Shaping a minibinder against a PadR domain

The binder covers a largely helical surface of a transcription regulator PadR N-terminal domain-containing protein from Alphaproteobacteria. Prolines and small residues occupy the middle of this surface, flanked by aromatic rings and charged side chains.

Target sequence: MRLLVLAMLAETPRHGYEIIKAIEERFGGSYSPSPGVIYPTLAWLDDMGYAVVEAESGARKRYRVTPEGEAFLTANRAAADDLLARGAHGEGGRRPDMPPPVLRAMENLKLAMRLRLRTGPLDETAAEAIASALDAAALAVERSR

The starting binder has 63 residues and meets the target with two helices: GMTLEEFMEEFYEEMDERFSEIVRGIEENGEDLSEDDIEDIIEAAGSEYEREFRAEYRAFRAA

The two are predicted to dock like this:
Amino acid sequence: MRLLVLAMLAETPRHGYEIIKAIEERFGGSYSPSPGVIYPTLAWLDDMGYAVVEAESGARKRYRVTPEGEAFLTANRAAADDLLARGAHGEGGRRPDMPPPVLRAMENLKLAMRLRLRTGPLDETAAEAIASALDAAALAVERSR
Amino acid sequence: GMTLEEFMEEFYEEMDERFSEIVRGIEENGEDLSEDDIEDIIEAAGSEYEREFRAEYRAFRAA
């Protein structure tokens, strides 16, 4: 989390809420970090001298990365790039406790979709059939309570 | 002693629970909040979490 937040600040100065939204967007909407994680992380980065409050309006603090923060990010560039790449793939960079059969099935679905899209665009009938199957799967997951 | 990682994880869990209580209160009361209202709530809670973190982290380092 600390490297990810620092990477967001290196792109542009941000308020904590803007950092939450930026991470959410980067992860395709599948992950939204808690304020209870983001704001203490900002406080820690400020204490370490990696970020500093650039402007403040009421409760809102806009943080900016410092030269020391940029150096820290550069020294950990491989880890930071890995976190961002995992976000771009929509995985969130977390390791859920998913049983192996479910994990295998999800991997098979991803492969099937990738191969199908490689053969050409989906016409309306094919898109509807695939969407219907996915909706049915979502319902079955919901009912497995 | 407690490691920095353990301290951070415990602090995150406490703040996350407190924020979840705020969210539950909004949902139970059926409040319709604008995006600006939500942002204000998050920033206000966040400011409190930052202040508490700084105090507790200072005590953690001094121990």

All structures and outcomes here are computed predictions, with no binding measurements behind them. Each candidate is made from the best design so far, called the reference, and its replacements carry forward only if it becomes the new reference.

Problem: Binder Tyr12 lies against target Val37 and Pro40 and hydrogen-bonds to Thr41. Binder Glu39 pairs with target Arg60, and binder Phe53 covers target Pro40, Ala43 and Trp44. What do Y12L, E39D and F53K do?

Solution: The candidate is predicted to bind far worse, with no reliable placement. Losing two rings around target Pro40 and putting a charge on that nonpolar patch are plausible causes.

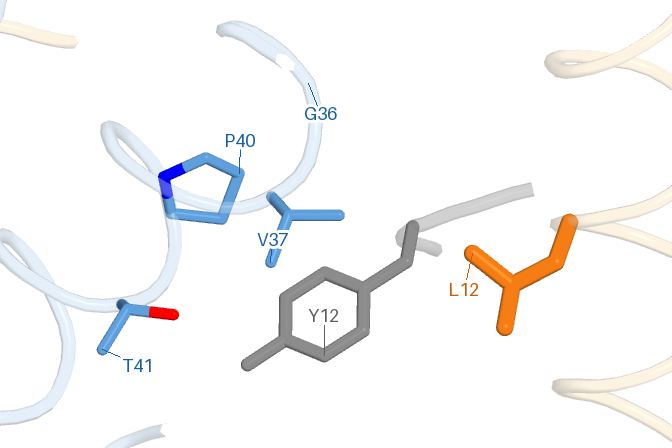
Y12L beside target Val37, Pro40 and Thr41, with the old side chain gray, the new one orange and target residues blue. Dashes in these pictures mark polar contacts in a single prediction; the text follows the consensus of the predictions, so the two can differ.

Problem: Binder Gly46 grazes target Tyr39, and binder Tyr57 hydrogen-bonds to target Trp44. How do G46W and Y57F fare alongside Y12S, opposite target Pro40?

Solution: They are computed to be unfavorable. Binder Ser12 bonds to the backbone of target Gly36 but gives up Pro40 and Thr41, while binder Trp46 meets target Tyr39 and Pro40. The binder shifts, perhaps to accommodate the tryptophan.

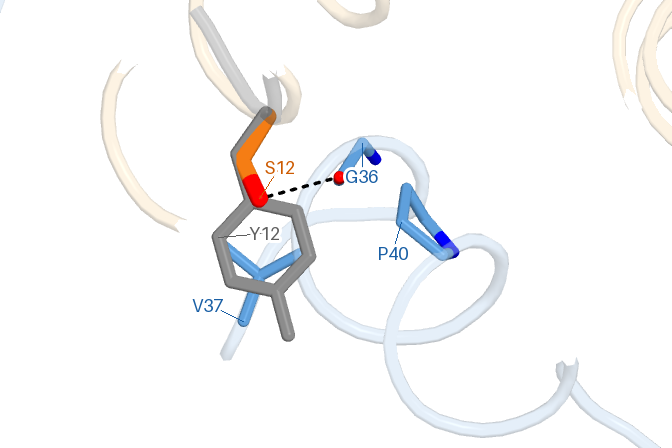
Y12S near target Gly36, Val37 and Pro40.

Problem: Binder Glu5 forms a salt bridge with target Arg2, and binder Glu10 has no lasting target contact. What follows from E5D and E10S, with Y57F beside target Trp44?

Solution: The set is predicted to be harmless, and the reference stays. Binder Asp5 keeps the bridge, and binder Phe57 still rests on target Trp44 and Asp47, suggesting that the hydroxyl is dispensable.

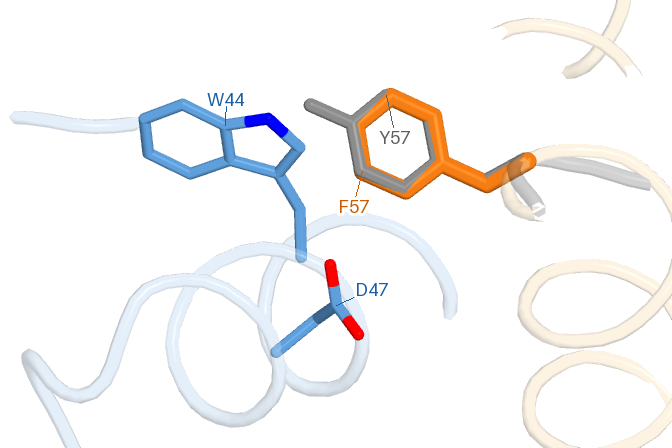
Y57F beside target Trp44 and Asp47.

Problem: Binder Asp16, in the first helix, hydrogen-bonds to target Ser34, and binder Glu35 brushes target Tyr17. What about D16P with E35D?

Solution: The pair is computed to be strongly unfavorable and yields no dependable complex. Proline lacks both a backbone amide hydrogen and a polar side chain, so it probably disturbs the helix as well as the contact.

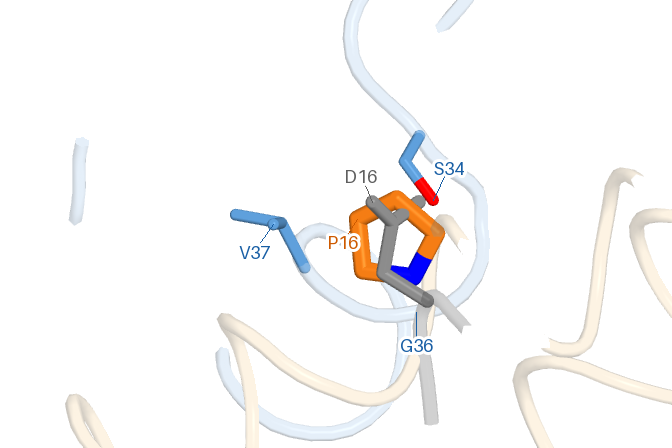
D16P near target Ser34, Gly36 and Val37.

Problem: Binder Glu14 has no regular partner on the target. What happens when E14R accompanies Y57F, at the hydrogen bond to target Trp44?

Solution: This candidate is predicted to bind better and becomes the reference. Binder Phe57 keeps the ring's packing, and Arg14 finds no steady partner, so the contacts do not explain the gain.

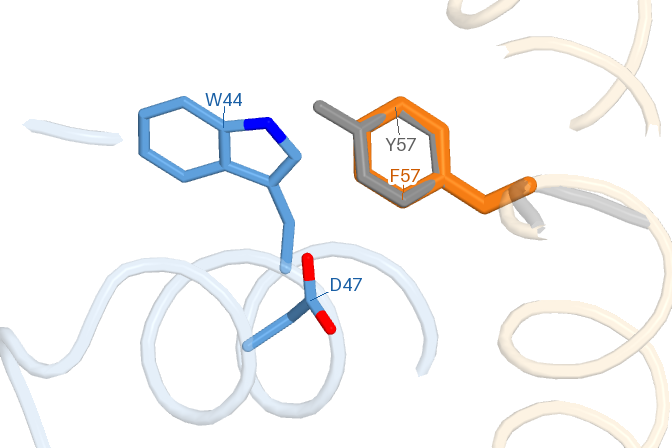
Y57F with target Trp44 and Asp47.

Problem: Binder Ile42, in the second helix, sits among target Tyr17, Pro35 and Tyr39. How does I42T fare with D16N, opposite target Ser34?

Solution: The pair is expected to enhance affinity and joins the reference. Both residues keep their partners, and binder Ser47 gains contact with target Ala59. Smaller, more polar threonine may suit the tyrosines, though neither replacement is tested alone.

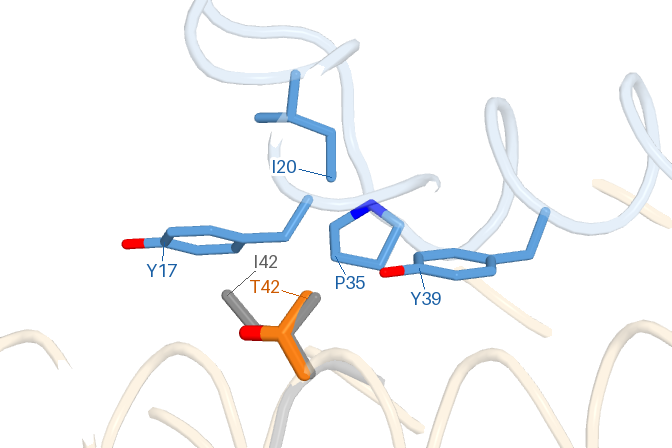
I42T among target Tyr17, Ile20, Pro35 and Tyr39.

Problem: Binder Glu43 hydrogen-bonds to target His15, Tyr39 and the Tyr17 backbone. Binder Phe19 and Phe53 cover target Pro35 and Pro40, respectively. What comes of F19L, E43D and F53Y?

Solution: The candidate is far inferior by the score, and its placement is uncertain. Aspartate may be too short for glutamate's hydrogen bonds, although either ring replacement could contribute.

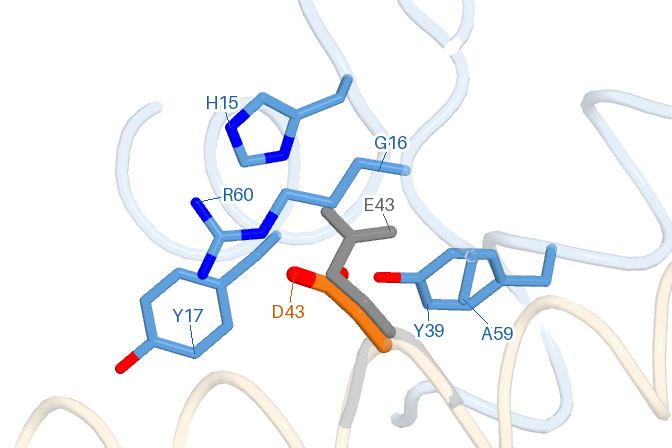
E43D near target His15, Tyr17, Tyr39 and Arg60.

Problem: Binder Glu39 touches target His15 and Tyr17 as well as pairing with Arg60. What does E39W do together with F19M, over target Pro35?

Solution: They are predicted to be very harmful. Yet binder Met19 retains target Pro35, and binder Trp39 spreads across target His15, Tyr17, Glu18 and Arg60. Some salt bridges disappear and another forms, leaving no clear explanation.

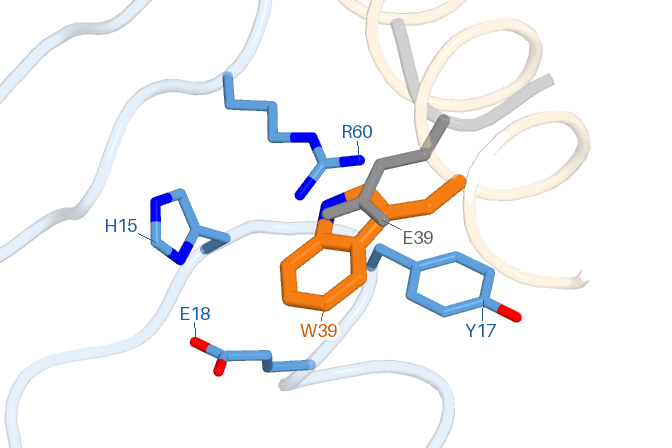
E39W beside target His15, Tyr17, Glu18 and Arg60.

Problem: Binder Glu50 pairs with target Lys61 and hydrogen-bonds to Tyr63, while binder Asn16 bonds to target Ser34. What is the effect of N16S and E50Q?

Solution: Predicted binding is about the same, so neither is kept. Both hydrogen bonds survive, and binder Gln50 adds one to the backbone of target Tyr39, possibly offsetting the lost salt bridge.

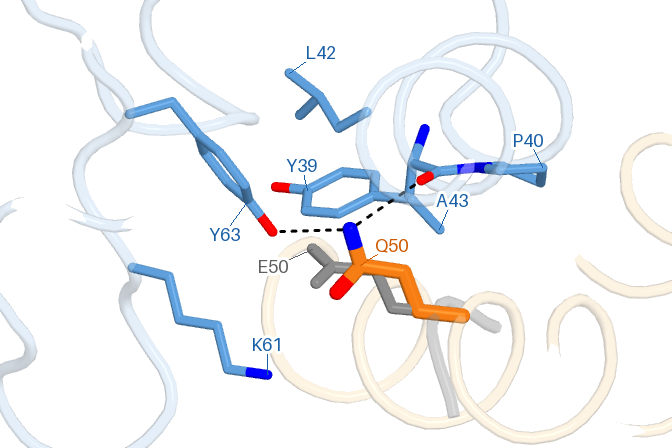
E50Q near target Tyr39, Lys61 and Tyr63.

Problem: Binder Glu39, Gly46 and Phe57 face target Arg60, Tyr39 and Trp44, respectively. How do E39V, G46W and F57K fare?

Solution: They are expected to reduce affinity sharply. Binder Lys57 pairs with target Asp47 but leaves Trp44, and the binder moves, rearranging its first helix's contacts. Both candidates with Trp46 shift, which suggests crowding there.

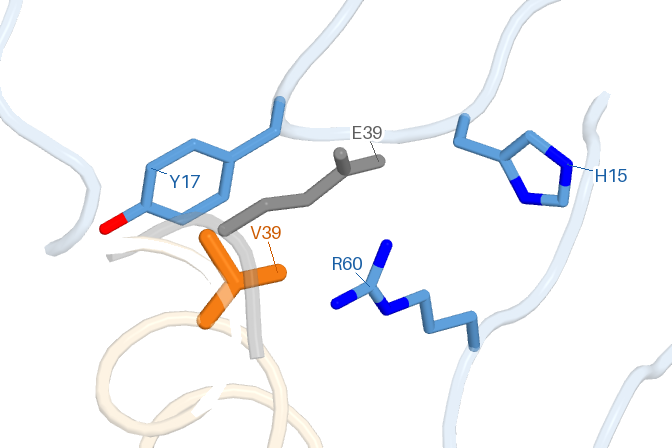
E39V beside target His15, Tyr17 and Arg60.

Problem: Binder Glu50 and Arg61 form salt bridges with target Lys61 and Asp47, respectively. What do E50F and R61H bring?

Solution: The result is inferior by the score. Binder Phe50 lies against target Leu42, Ala43, Asp46 and Tyr63, while binder His61 has no lasting contact. Other binder arginines take up target Asp47, but the new interactions apparently do not repay those lost.

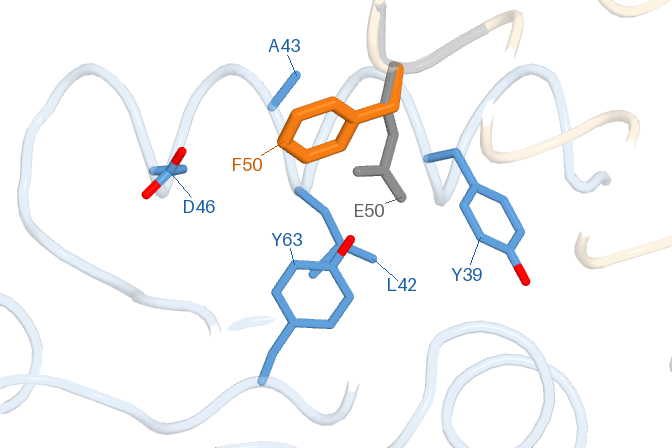
E50F among target Leu42, Ala43, Asp46 and Tyr63.

Problem: What if R61H, opposite target Asp47, comes instead with E43Q, at the hydrogen bonds to target His15, Tyr17 and Tyr39?

Solution: This pair is predicted to bind worse. Binder Gln43 loses those bonds and touches only target Arg60. Because glutamine matches glutamate in length, the charge may matter, although binder His61 again forfeits a salt bridge.

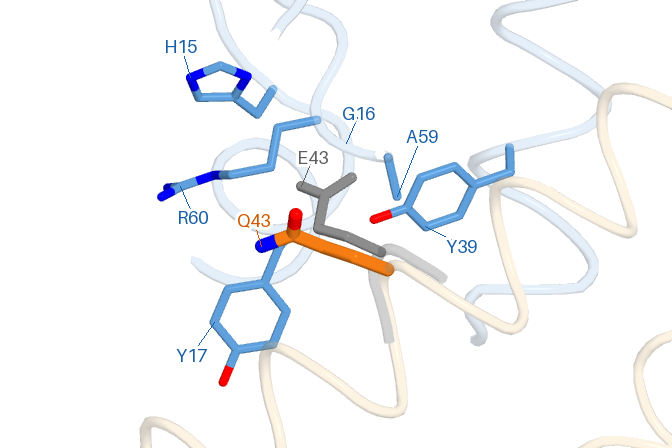
E43Q near target His15, Tyr17, Tyr39 and Arg60.

Problem: Binder Phe19 covers target Pro35, binder Glu35 now engages target Tyr17 and Lys21, and binder Glu39 bonds to target His15 and Arg60. What follows from F19W, E35Y and E39F?

Solution: The trio is computed to be favorable and enters the reference. Binder Trp19 stays on target Pro35, binder Tyr35 leans on target Tyr17, and binder Phe39 spans target His15, Tyr17, Glu18 and Arg60. Aromatic packing may outweigh the lost polar bonds, with binder Asp36 now bridging to target Arg60. However, the earlier Trp39 candidate has similar contacts, so these alone cannot explain the gain.

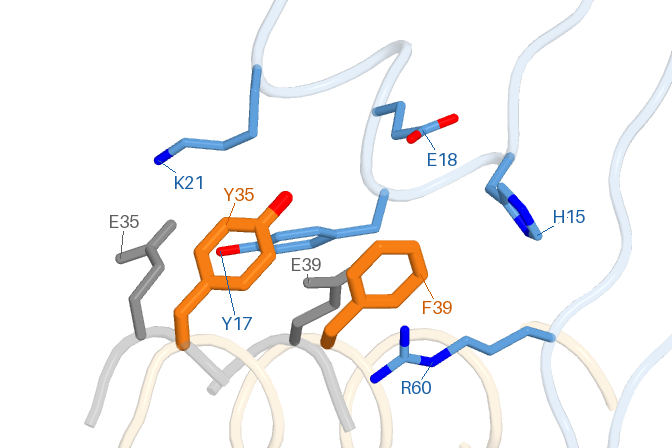
E39F and E35Y with target His15, Tyr17, Glu18, Lys21 and Arg60.

Problem: Binder Phe11 touches target Pro40, binder Phe39 covers the patch around target Tyr17, and binder Arg54 pairs with target Asp46 and Asp47. What about F11Y, F39S and R54D?

Solution: Together they are predicted to be very harmful. Binder Tyr11 keeps its contact, but Ser39 retains only target Tyr17, and binder Asp54 sits near target Asp47. Lost packing and repulsion between acids probably both contribute.

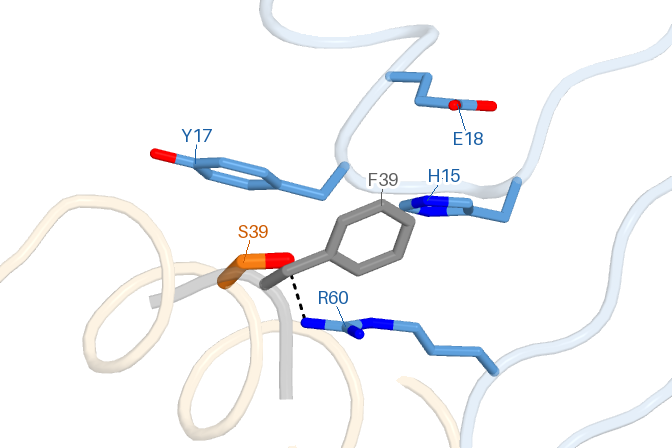
F39S beside target His15, Tyr17, Glu18 and Arg60.

Problem: In this reference, binder Gly46 and Arg61 only skim target Tyr39 and Asp47, respectively. How do G46L and R61N fare?

Solution: The candidate is predicted to bind much worse and has no convincing bound arrangement. Glycine may allow a close approach that leucine obstructs, consistent with the tryptophan candidates at this position.

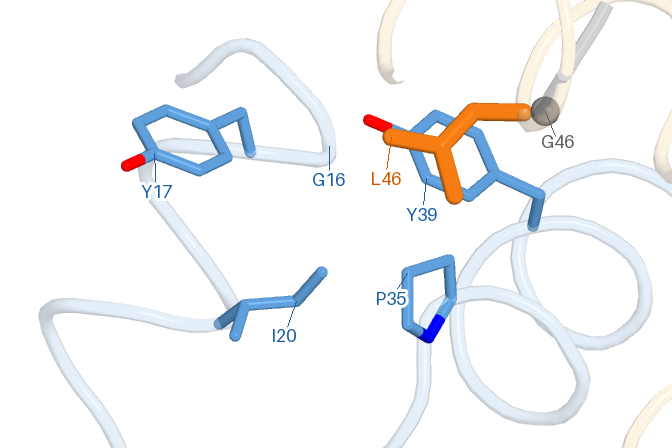
G46L near target Tyr17, Pro35 and Tyr39.

Problem: Binder Met8 rests on target Trp44, and binder Glu50 pairs with target Lys61. Binder Glu43 now bonds to the target backbone at Gly16, Tyr17 and Lys61. What do M8E, E43L and E50D do?

Solution: They are computed to be highly unfavorable, leaving the binder's position unresolved. Leucine's side chain cannot hydrogen-bond, a likely cost, while a charge beside target Trp44 and a shorter acid could add to it.

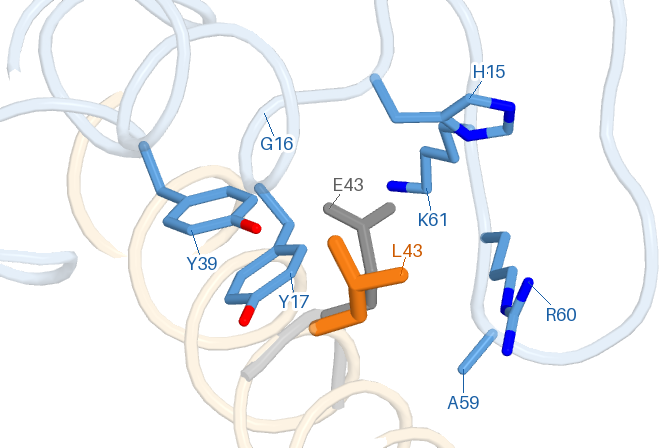
E43L near target Gly16, Tyr17, Tyr39 and Lys61.

Problem: Binder Phe39 and Thr42 both touch target Tyr17. What is the effect of F39Y with T42I?

Solution: The pair is expected to reduce affinity. Binder Tyr39 lacks the contacts with target His15 and Glu18, and binder Tyr35 and Ile38 lose target Tyr17. Binder Ile42 keeps threonine's partners, but either its bulk or the ring's added hydroxyl may unsettle the cluster.

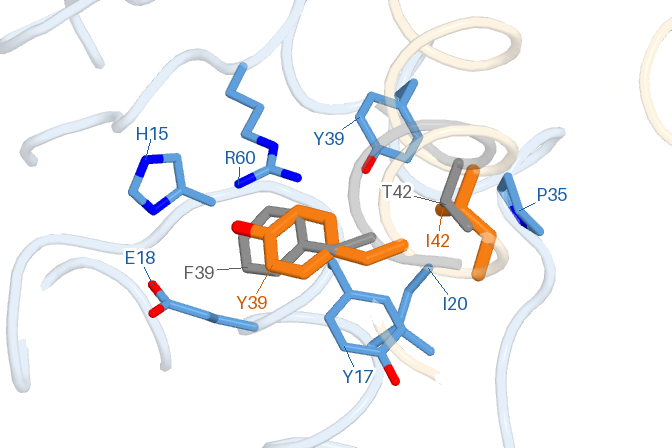
T42I and F39Y with target His15, Tyr17, Glu18, Pro35 and Tyr39.

Problem: Binder Phe11 lies on target Pro40, and binder Glu43 bonds to the target's backbone and Tyr39. What comes of F11M and E43Y?

Solution: By the score this candidate is far inferior, and no trustworthy complex emerges. A bulky tyrosine probably cannot reproduce the carboxylate's bonds, though the loss of binder Phe11 may also matter.

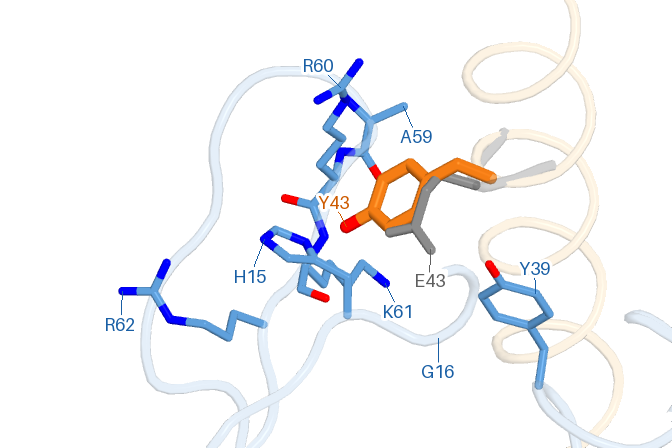
E43Y near target Gly16, Tyr39, Arg60 and Lys61.

The best design carries E14R, D16N, F19W, E35Y, E39F, I42T and Y57F. It is predicted to bind far better than the start, with a confidently modelled interface.

Final sequence: GMTLEEFMEEFYERMNERWSEIVRGIEENGEDLSYDDIFDITEAAGSEYEREFRAEFRAFRAA

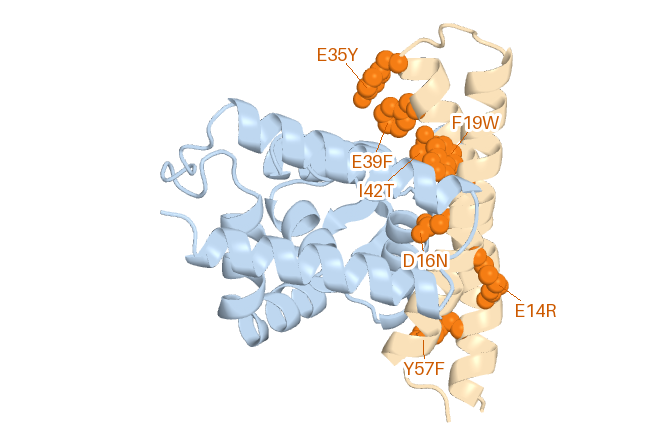
The final complex, with the target pale blue, the binder pale orange and side chains that differ from the start as orange spheres.

The predictions favor nonpolar cover across the middle of the site: binder Phe11, Tyr12, Trp19, Tyr49 and Phe53 over target Pro35 and Pro40, with binder Met8 and Phe57 against target Trp44. Around target Tyr17, they favor the combination of binder Tyr35, Phe39 and the small Thr42.

Among polar residues, they favor glutamate at binder position 43, reaching the target backbone and Tyr39, and a small hydrogen-bonding residue at binder position 16 for target Ser34. Glutamate or glutamine at binder position 50 suits target Tyr63, binder Arg54 complements target Asp46 and Asp47, and binder acids pair with target Arg2 and Arg60.

Because replacements come in groups, these individual preferences remain inferences. On that basis, the predictions favor binders that avoid replacing Glu43, adding bulk at Gly46, putting proline in the first helix, placing charges against target Trp44, or facing target Asp47 with another acid.